# Mutating a nanobody against a Streptomyces N-acetyltransferase domain protein

Target, an N-acetyltransferase domain-containing protein from Streptomyces: MCAAPLLHLPNYAVTAFGERLDRHGTEPGFTAVLAYADGHPVGYAYGNTIGHGGRYRQRTSPRPAEKYTERPAVALKEIGVRPTWRKTGTARRIHGALLATRNEPFVTLMVNPAAGDGKVHALYKSWDYEDSGQSQPSPASPVLTVMIRANS

Starting nanobody (VHH): QVQLQESGGGLVQAGGSLRLSCAASGRIFSTYDMGWFRQAPGKEREFVATISRSGGSTYYTDSVKGRFTISRDNAKNTVYLQMNSLKPDDTAVYYCAAARAIFTGGIVIYNVAYWGQGTQVTVSS

This is the structural model for those sequences.
């Protein structure tokens, strides 16, 4: 799971999104949204279900509170908007569309707190996410902030 | 387990025609809007056409308007893309999709539940 701005490279995002469909499209509860203006891609998001005791939650420190792990949650894996469509409300609309058909009580994500000089973390705060811990997906990865919100 | 199956791709000369088909389960047809997307090598997957589950509304990207027609046959649970006046720029893998379309803020957002495997269309000059 990565912060949105780190994955917003236009040409790379398209090619990488195809690979992500191939890798993630069979995961439990996988959901993808694609946004277009005049037939041209302007943004996307995807996520999946993480269950009670899933690997995602096992790698979070401190361990999430029991109320966040008793039920499945939606992991927002990626969200991206082309640069010319940023600050137009498009990312918020894509985020809302991804969650609109989900029934899980919580949504979680990981963000590099340095991304966009802290602006990416602040964006998720403005969408009612709160810090809930840290995760380092691999030894070569930066330490990511885990954030969570209610899905309602 | 194939939920959507495309067919009808191939090699065609510029100016020619092809008809793509996508077979789906009746549950998919009753639940989702259907659409076609395409992806050329090294390019982004782009929207081509969508048809509402009732069949009453269609929407096309500008580059194909007047040349492509999307239709559905609910008795056969099949959606079609009739492609006329084909150009080399139409060369791509074409994907059938089952999705819900949301029109908002000057954009269309597709919540895609199922993708097909893709069928290659090659238009030679």
């Amino acid at each position: 799971m990565c912060a949105a701005p780190l994955l917003h490279l236009p040409n790379y995002a398209v090619t990488a999104f195809g690979e992500r469909l191939d890798r993630h499209g069979t995961e439990p509860g996988f959901t993808a949204v694609l946004a277009y203006a005049d037939g041209h891609p302007v943004g996307y998001a995807y996520g999946n279900t993480i269950g009670h005791g899933g690997r995602y939650r096992q790698r979070t420190s401190p361990r999430p509170a029991e109320k966040y792990t008793e039920r499945p949650a939606v992991a927002l894996k990626e969200i991206g908007v082309r640069p010319t469509w940023r600050k137009t409300g498009t990312a918020r609309r894509i985020h809302g569309a991804l969650l609109a058909t989900r029934n899980e009580p919580f949504v979680t994500l990981m963000v590099n707190p340095a991304a966009g000089d802290g602006k990416v973390h602040a964006l998720y705060k403005s969408w009612d996410y709160e810090d809930s811990g840290q995760s380092q997906p691999s030894p070569a990865s930066p330490v990511l902030t885990v954030m969570i919100r209610a899905n309602s | 387990q194939v939920q959507l199956q495309e067919s009808g791709g191939g090699l065609v000369q510029a100016g020619g025609s092809l008809r793509l088909s996508c077979a789906a389960s009746g549950r998919i047809f009753s639940t989702y809007d259907m659409g076609w997307f395409r992806q050329a090598p090294g390019k982004e997957r782009e929207f081509v056409a969508t048809i509402s589950r009732s069949g009453g509304s269609t929407y096309y990207t500008d580059s194909v308007k007047g040349r492509f027609t999307i239709s559905r046959d609910n008795a056969k649970n099949t959606v079609y893309l009739q492609m006329n006046s084909l150009k080399p720029d139409d060369t791509a893998v074409y994907y059938c999709a089952a999705a819900r379309a949301i029109f908002t803020g000057g954009i269309v957002i597709y919540n895609v539940a199922y993708w097909g495997q893709g069928t290659q269309v090659t238009v030679s000059s």

The site centred on a target strand running from Thr31 to Ala37. The nanobody's CDR3 paired with it through backbone hydrogen bonds, from binder Val108, Tyr110 and Val112 to target Tyr36, Leu34 and Ala32, respectively. Beside the strand lay a helical surface carrying target Trp85, Thr90, Arg93, Ile94, Ala97 and Thr101. The binder's framework contributed too, with Phe37 and Phe47 against target Tyr36.

All structures and binding effects here were computed, and none was measured. Numbering is sequential along each chain, with no antibody scheme. Each mutant was built on and compared with the best design so far, called the template.

## 1. Mutant V108I, Y110F

The V108I, Y110F form was predicted to grip the target more tightly, and it became the template. Both binder positions kept their backbone hydrogen bonds. Ile108 added side-chain contact with target Tyr36, while Phe110 rested against that ring as the tyrosine had. A more hydrophobic surface around Tyr36 may have helped, but neither mutation was tested alone.

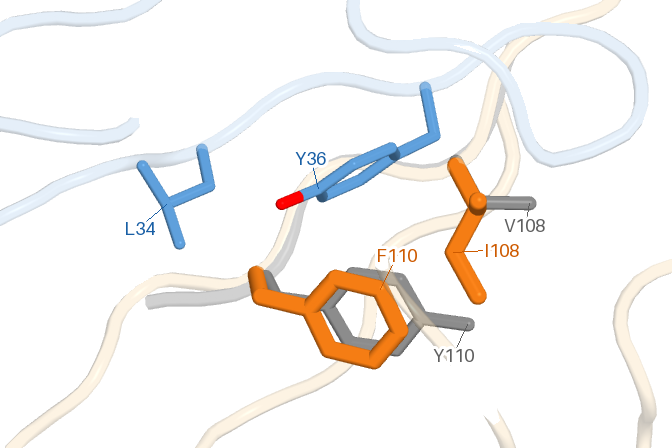
V108I and Y110F beside target Leu34 and Tyr36, with old side chains in gray, new ones in orange and target residues in blue. In every panel, a dashed line is a polar contact in that particular model; a bond that most other predictions lack is treated as absent in the text.

## 2. Mutant I107E, I109V

I107E with I109V gave a large predicted loss of affinity. Binder Ile107 had nestled against target Tyr36, Ala37 and Trp85. Glutamate kept only Trp85 of these, adding a hydrogen bond to Thr90 and a salt bridge to Arg93. The smaller Val109 met target Ala35 instead of Arg93 and Ile94, and binder Thr104 lost its hydrogen bond to Arg93. The new polar bonds probably could not repay the lost packing and the cost of stripping water from a charge.

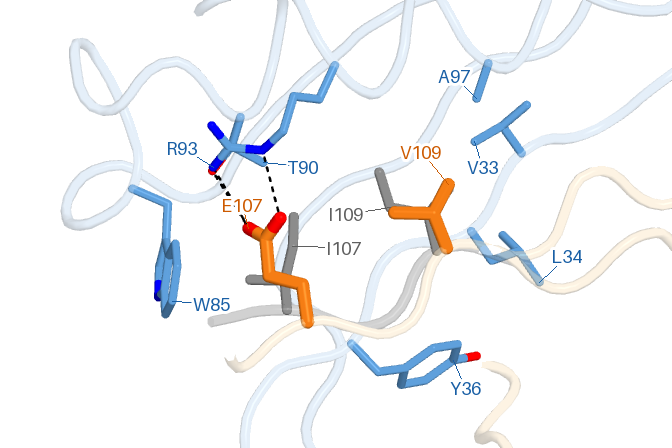
I107E and I109V with target Val33, Leu34, Tyr36, Trp85, Thr90, Arg93 and Ala97.

## 3. Mutant R100N, N111A

Given R100N and N111A, the binder was expected to bind better, so both joined V108I and Y110F in the template. Binder Arg100 had made no stable target contact, and asparagine only grazed target Thr101. Binder Asn111 had touched target Val33 and hydrogen-bonded to the Ala97 backbone, whereas alanine just brushed Ala32, Val33, Ala97 and Thr101. The contacts did not explain the gain, though a small residue at 111 may have let the loop settle more easily.

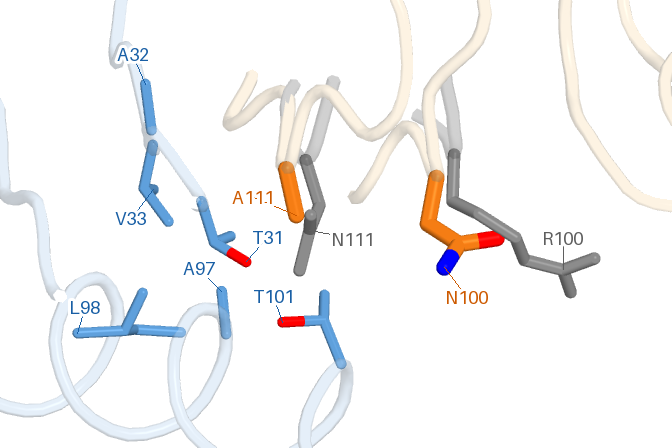
R100N and N111A near target Thr31, Ala32, Val33, Ala97, Leu98 and Thr101.

## 4. Mutant I107Y, A111I

I107Y plus A111I was a predicted step back from the template. Binder Tyr107 kept target Ala37, Trp85 and Thr90 and hydrogen-bonded to Arg93, but lost Tyr36. Ile111 pressed against target Val33, Ala97 and Thr101, which alanine had only skimmed, and binder Thr104 no longer lay against Arg93. Either larger side chain may have crowded the loop.

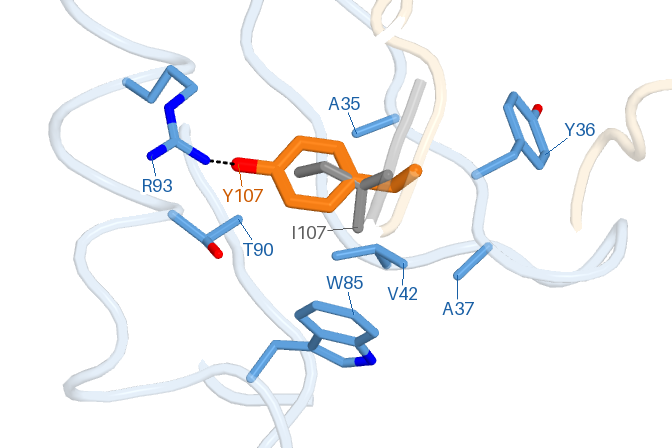
I107Y among target Ala35, Tyr36, Ala37, Val42, Trp85, Thr90 and Arg93.

## 5. Mutant I107L, I108V

The I107L, I108V form held the target about as tightly in the model, so the template stayed. Binder Leu107 retained target Ala37, Trp85 and Thr90, though not Tyr36. Val108 kept the backbone bond to Tyr36, and binder Ile109 picked up target Ala35. Similar aliphatic side chains seemed acceptable at both positions, which also cautioned against crediting the first mutant's gain to Ile108 alone.

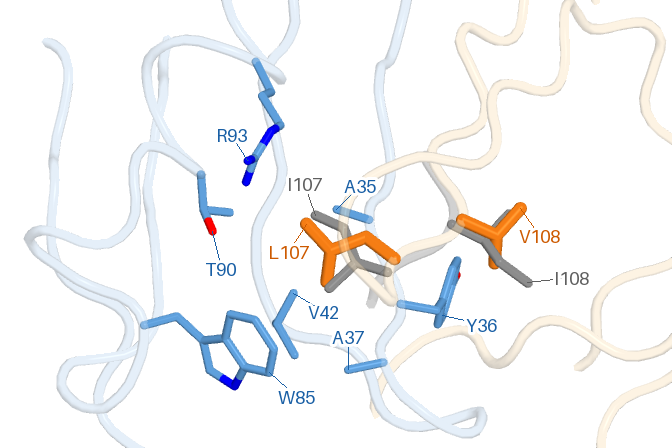
I107L and I108V with target Ala35, Tyr36, Ala37, Val42, Trp85, Thr90 and Arg93.

## 6. Mutant I102P, F110L

For I102P with F110L, predicted affinity fell. Proline gave up binder Ile102's slight touch on target Ala97, while Leu110 preserved both the Leu34 backbone bond and the Tyr36 contact. Elsewhere, binder Ile107 lost target Tyr36 and Ala37, and Thr104 traded packing against Arg93 for a backbone hydrogen bond. Proline restricts the backbone and could have reshaped CDR3, although its effect was not isolated.

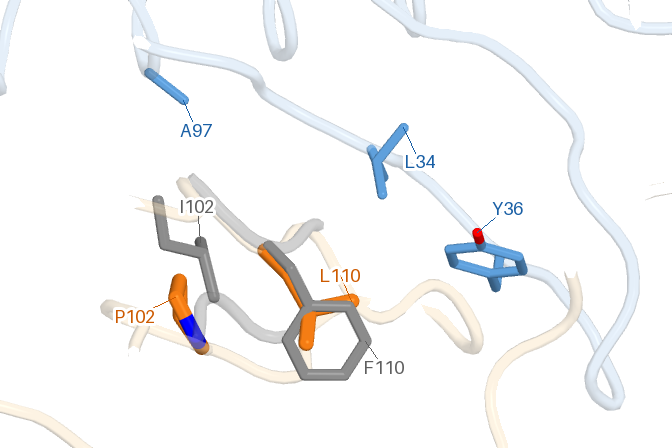
I102P and F110L near target Leu34, Tyr36 and Ala97.

## 7. Mutant I107E, I108T

With I107E and I108T, the binder was predicted to bind worse. Glu107 again bonded to target Thr90 and Arg93 and lost Tyr36 and Ala37. Thr108 kept its backbone bond, binder Ile109 gained target Ala35, and Thr104 lost its packing with Arg93. Both mutants carrying Glu107 had fallen behind, suggesting that this partly greasy spot suited a hydrocarbon better than a salt bridge.

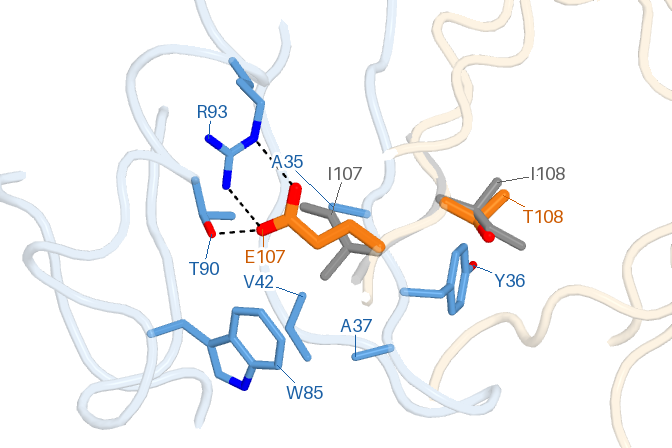
I107E and I108T with target Ala35, Tyr36, Ala37, Val42, Trp85, Thr90 and Arg93.

## 8. Mutant I107Q, I109F

I107Q plus I109F fell behind the template in the prediction. Binder Gln107 stayed against target Trp85 and hydrogen-bonded to Thr90 and Arg93, but left Tyr36 and Ala37. Phe109 spread across target Val33, Ala35, Arg93 and Ile94, where isoleucine had met only Arg93. Binder Thr104 again lost its packing. Glutamine is neutral, so polarity at 107 may have been a problem even without charge, though the phenylalanine could also have contributed.

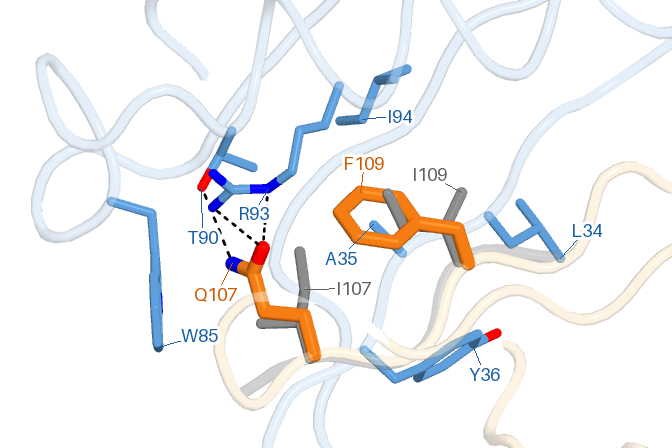
I107Q and I109F with target Leu34, Ala35, Tyr36, Trp85, Thr90, Arg93 and Ile94.

## 9. Mutant N100Y, G105Y

The N100Y, G105Y form was modelled as gripping less tightly. Binder Tyr100 made fuller contact with target Thr101 than asparagine had. Tyr105 leaned on target Arg93, where glycine had lightly touched Trp85 and Arg93. These added contacts did not account for the loss. Glycine can adopt backbone angles that strain other residues, and the loop may have needed that freedom.

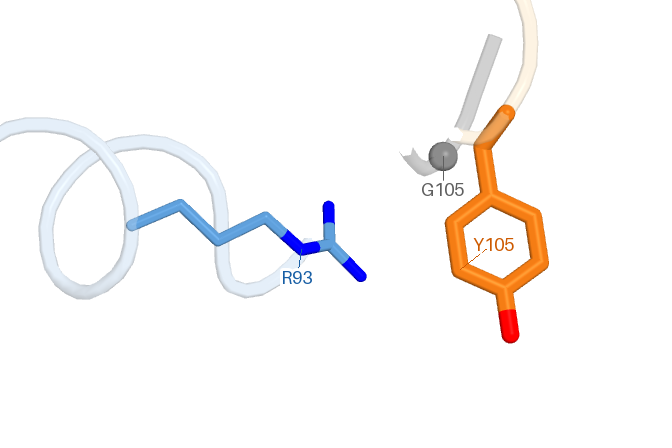
G105Y beside target Arg93.

## 10. Mutant G105M, I108Y

G105M with I108Y also lowered predicted affinity. Binder Met105 lay against target Arg93, and Tyr108 kept the backbone bond to Tyr36 without adding packing. Meanwhile binder Thr104 lost its packing with Arg93, and Ile107 lost Tyr36 and Ala37. This fitted a preference for glycine at 105, but the bulkier residue at 108 could equally have displaced its neighbour.

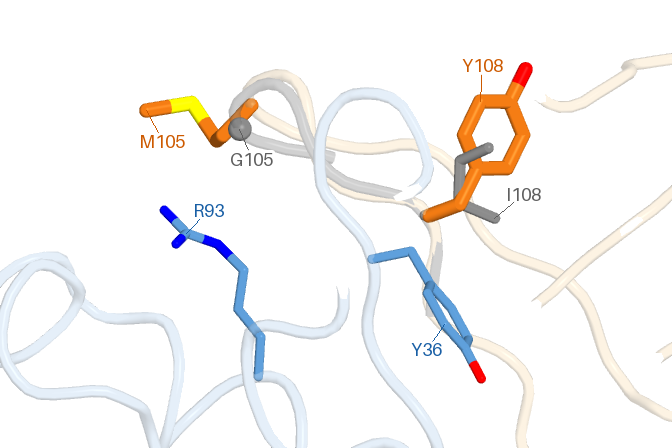
G105M and I108Y near target Tyr36 and Arg93.

## 11. Mutant G106H, F110W

Given G106H and F110W, the binder was expected to bind far worse. Binder Gly106 had skimmed target Ala37 and Trp85, and histidine instead skimmed Tyr36, Ala37 and Asp38. Trp110 kept phenylalanine's interactions and added packing with target Leu34, but binder Ile107 came away from Tyr36 and Ala37. Losing the glycine, enlarging the ring, or both may have distorted the loop.

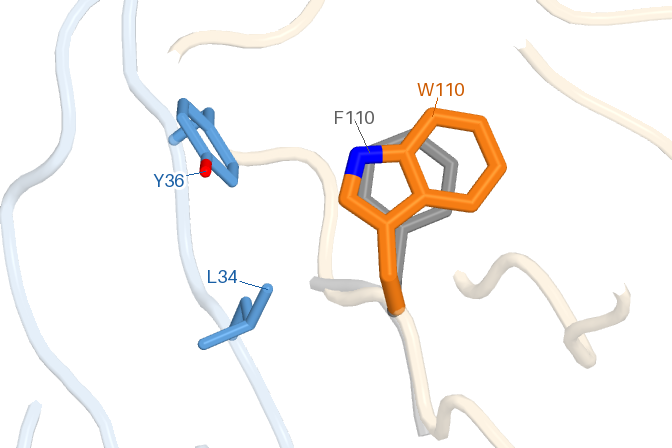
F110W beside target Leu34 and Tyr36.

## 12. Mutant I107V, F110G

I107V plus F110G was a large predicted setback. No reliable bound arrangement emerged, so the new contacts could not be read. Valine shortened the binder side chain that had reached target Tyr36, Ala37, Trp85 and Thr90. Glycine removed the ring beside Tyr36 and, being a poor strand former, may have loosened the pairing with target Leu34.

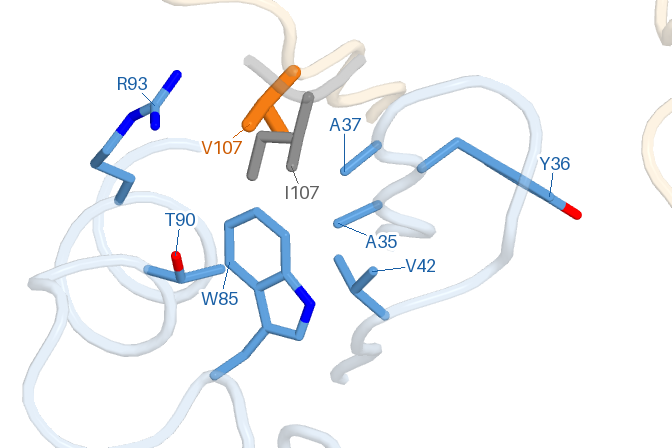
I107V among target Ala35, Tyr36, Ala37, Val42, Trp85, Thr90 and Arg93.

## 13. Mutant I109Y, F110V

The I109Y, F110V form was predicted to grip about as tightly, leaving the template unchanged. Binder Tyr109 added target Ala35 and Ile94 to the existing Arg93 contact. Val110 kept the Leu34 backbone bond but lost Tyr36, and binder Ile107 moved from Tyr36 and Ala37 to Ala35 and Val42. Gains and losses may have cancelled. A ring at 110 was apparently dispensable here, perhaps because valine favors strands.

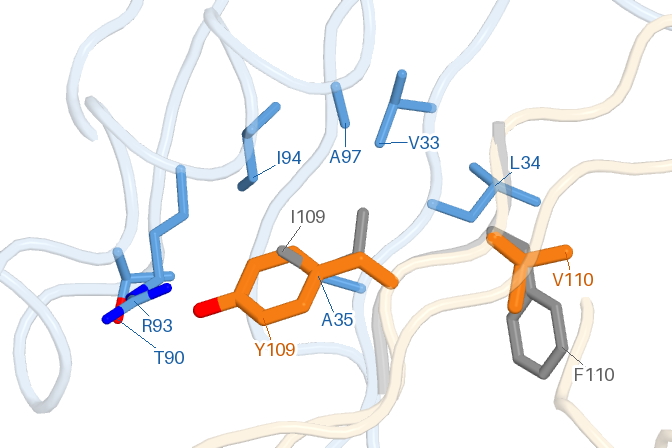
I109Y and F110V with target Val33, Leu34, Ala35, Thr90, Arg93, Ile94 and Ala97.

## 14. Mutant I108W, I109W

For I108W with I109W, predicted affinity dropped sharply. Binder Trp108 kept only the backbone bond, while Trp109 reached target Ala35, Arg93 and Ile94. Binder Ile107 exchanged Tyr36 and Ala37 for Ala35, and Thr104 lost its packing with Arg93. Tyr109 had made the same contacts without a net penalty, so Trp108 or the combined bulk was the likelier cause.

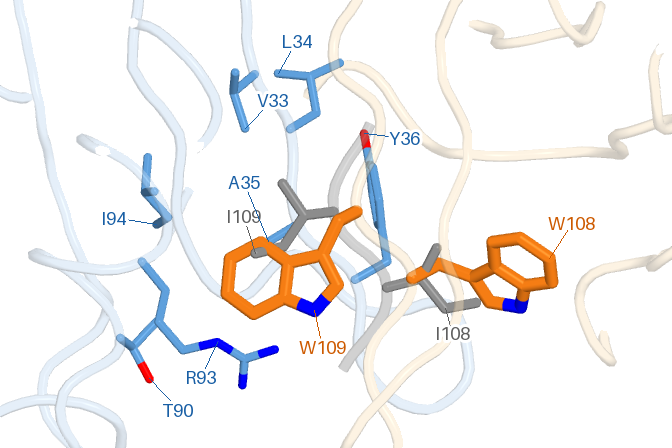
I108W and I109W with target Val33, Leu34, Ala35, Tyr36, Thr90, Arg93 and Ile94.

## 15. Mutant F110L, V112Q

With F110L and V112Q, the binder was expected to bind much as before, and the template stayed. Both backbone bonds survived and Leu110 still touched target Tyr36, but the nanobody shifted. Binder Phe47 gained a backbone bond and packing with target Gly39, and Phe103 met Ala97. In exchange, binder Glu44 left Val14, Arg45 lost its bond to Tyr36, and Thr104 lost its packing with Arg93. Leucine's acceptance here made proline the stronger suspect in mutant 6.

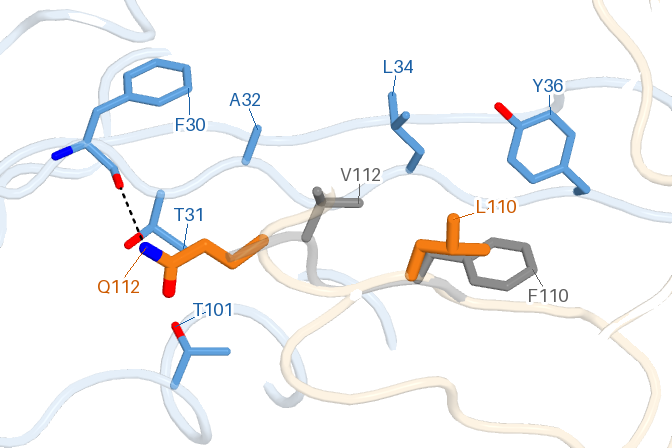
F110L and V112Q with target Phe30, Thr31, Ala32, Leu34, Tyr36 and Thr101.

## The best design and what the target wants

Mutant 3 was the best overall, carrying R100N, V108I, Y110F and N111A: QVQLQESGGGLVQAGGSLRLSCAASGRIFSTYDMGWFRQAPGKEREFVATISRSGGSTYYTDSVKGRFTISRDNAKNTVYLQMNSLKPDDTAVYYCAAANAIFTGGIIIFAVAYWGQGTQVTVSS

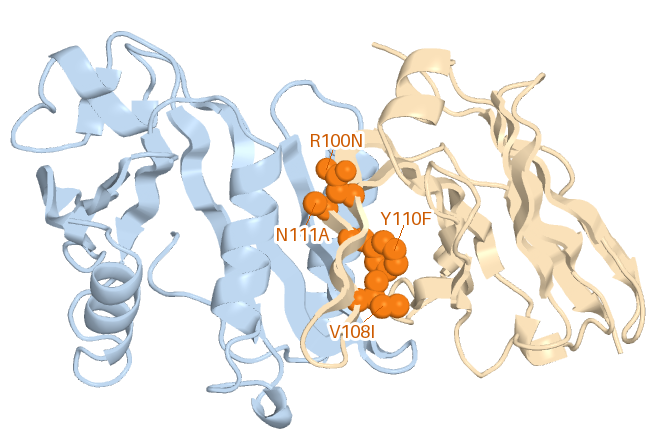
The whole final complex, with the target in pale blue, the binder in pale orange and side chains that differ from the start as orange spheres.

It was predicted to bind far better than the starting nanobody, with moderate confidence in the interface. Mutations always came in pairs, so preferences at single positions remained inferences.

The predictions favored a CDR3 strand pairing binder positions 108, 110 and 112 with target Tyr36, Leu34 and Ala32. Binder Phe37 and Phe47 supported it against target Tyr36, as did Trp115 against Leu21 and Leu34. Binder Glu44 and Arg45 formed salt bridges with target Arg82 and Asp22, and Thr104 hydrogen-bonded to Arg93. Binder Asp62 remained close to target Asp38, a possible repulsion that went untested.

For side chains, the models favored isoleucine or leucine at 107, isoleucine or valine at 108, and a small residue at 111 alongside Asn100. Position 109 suited isoleucine, or tyrosine when paired with Val110. Position 110 suited phenylalanine, with leucine or valine tolerated in some combinations. The predictions argued against polar or charged residues at 107, large rings at 108, glycine or tryptophan at 110, proline at 102, and replacing Gly105 or Gly106. Above all, they favored modest hydrophobic side chains along the paired strand over extra bulk or extra polar bonds.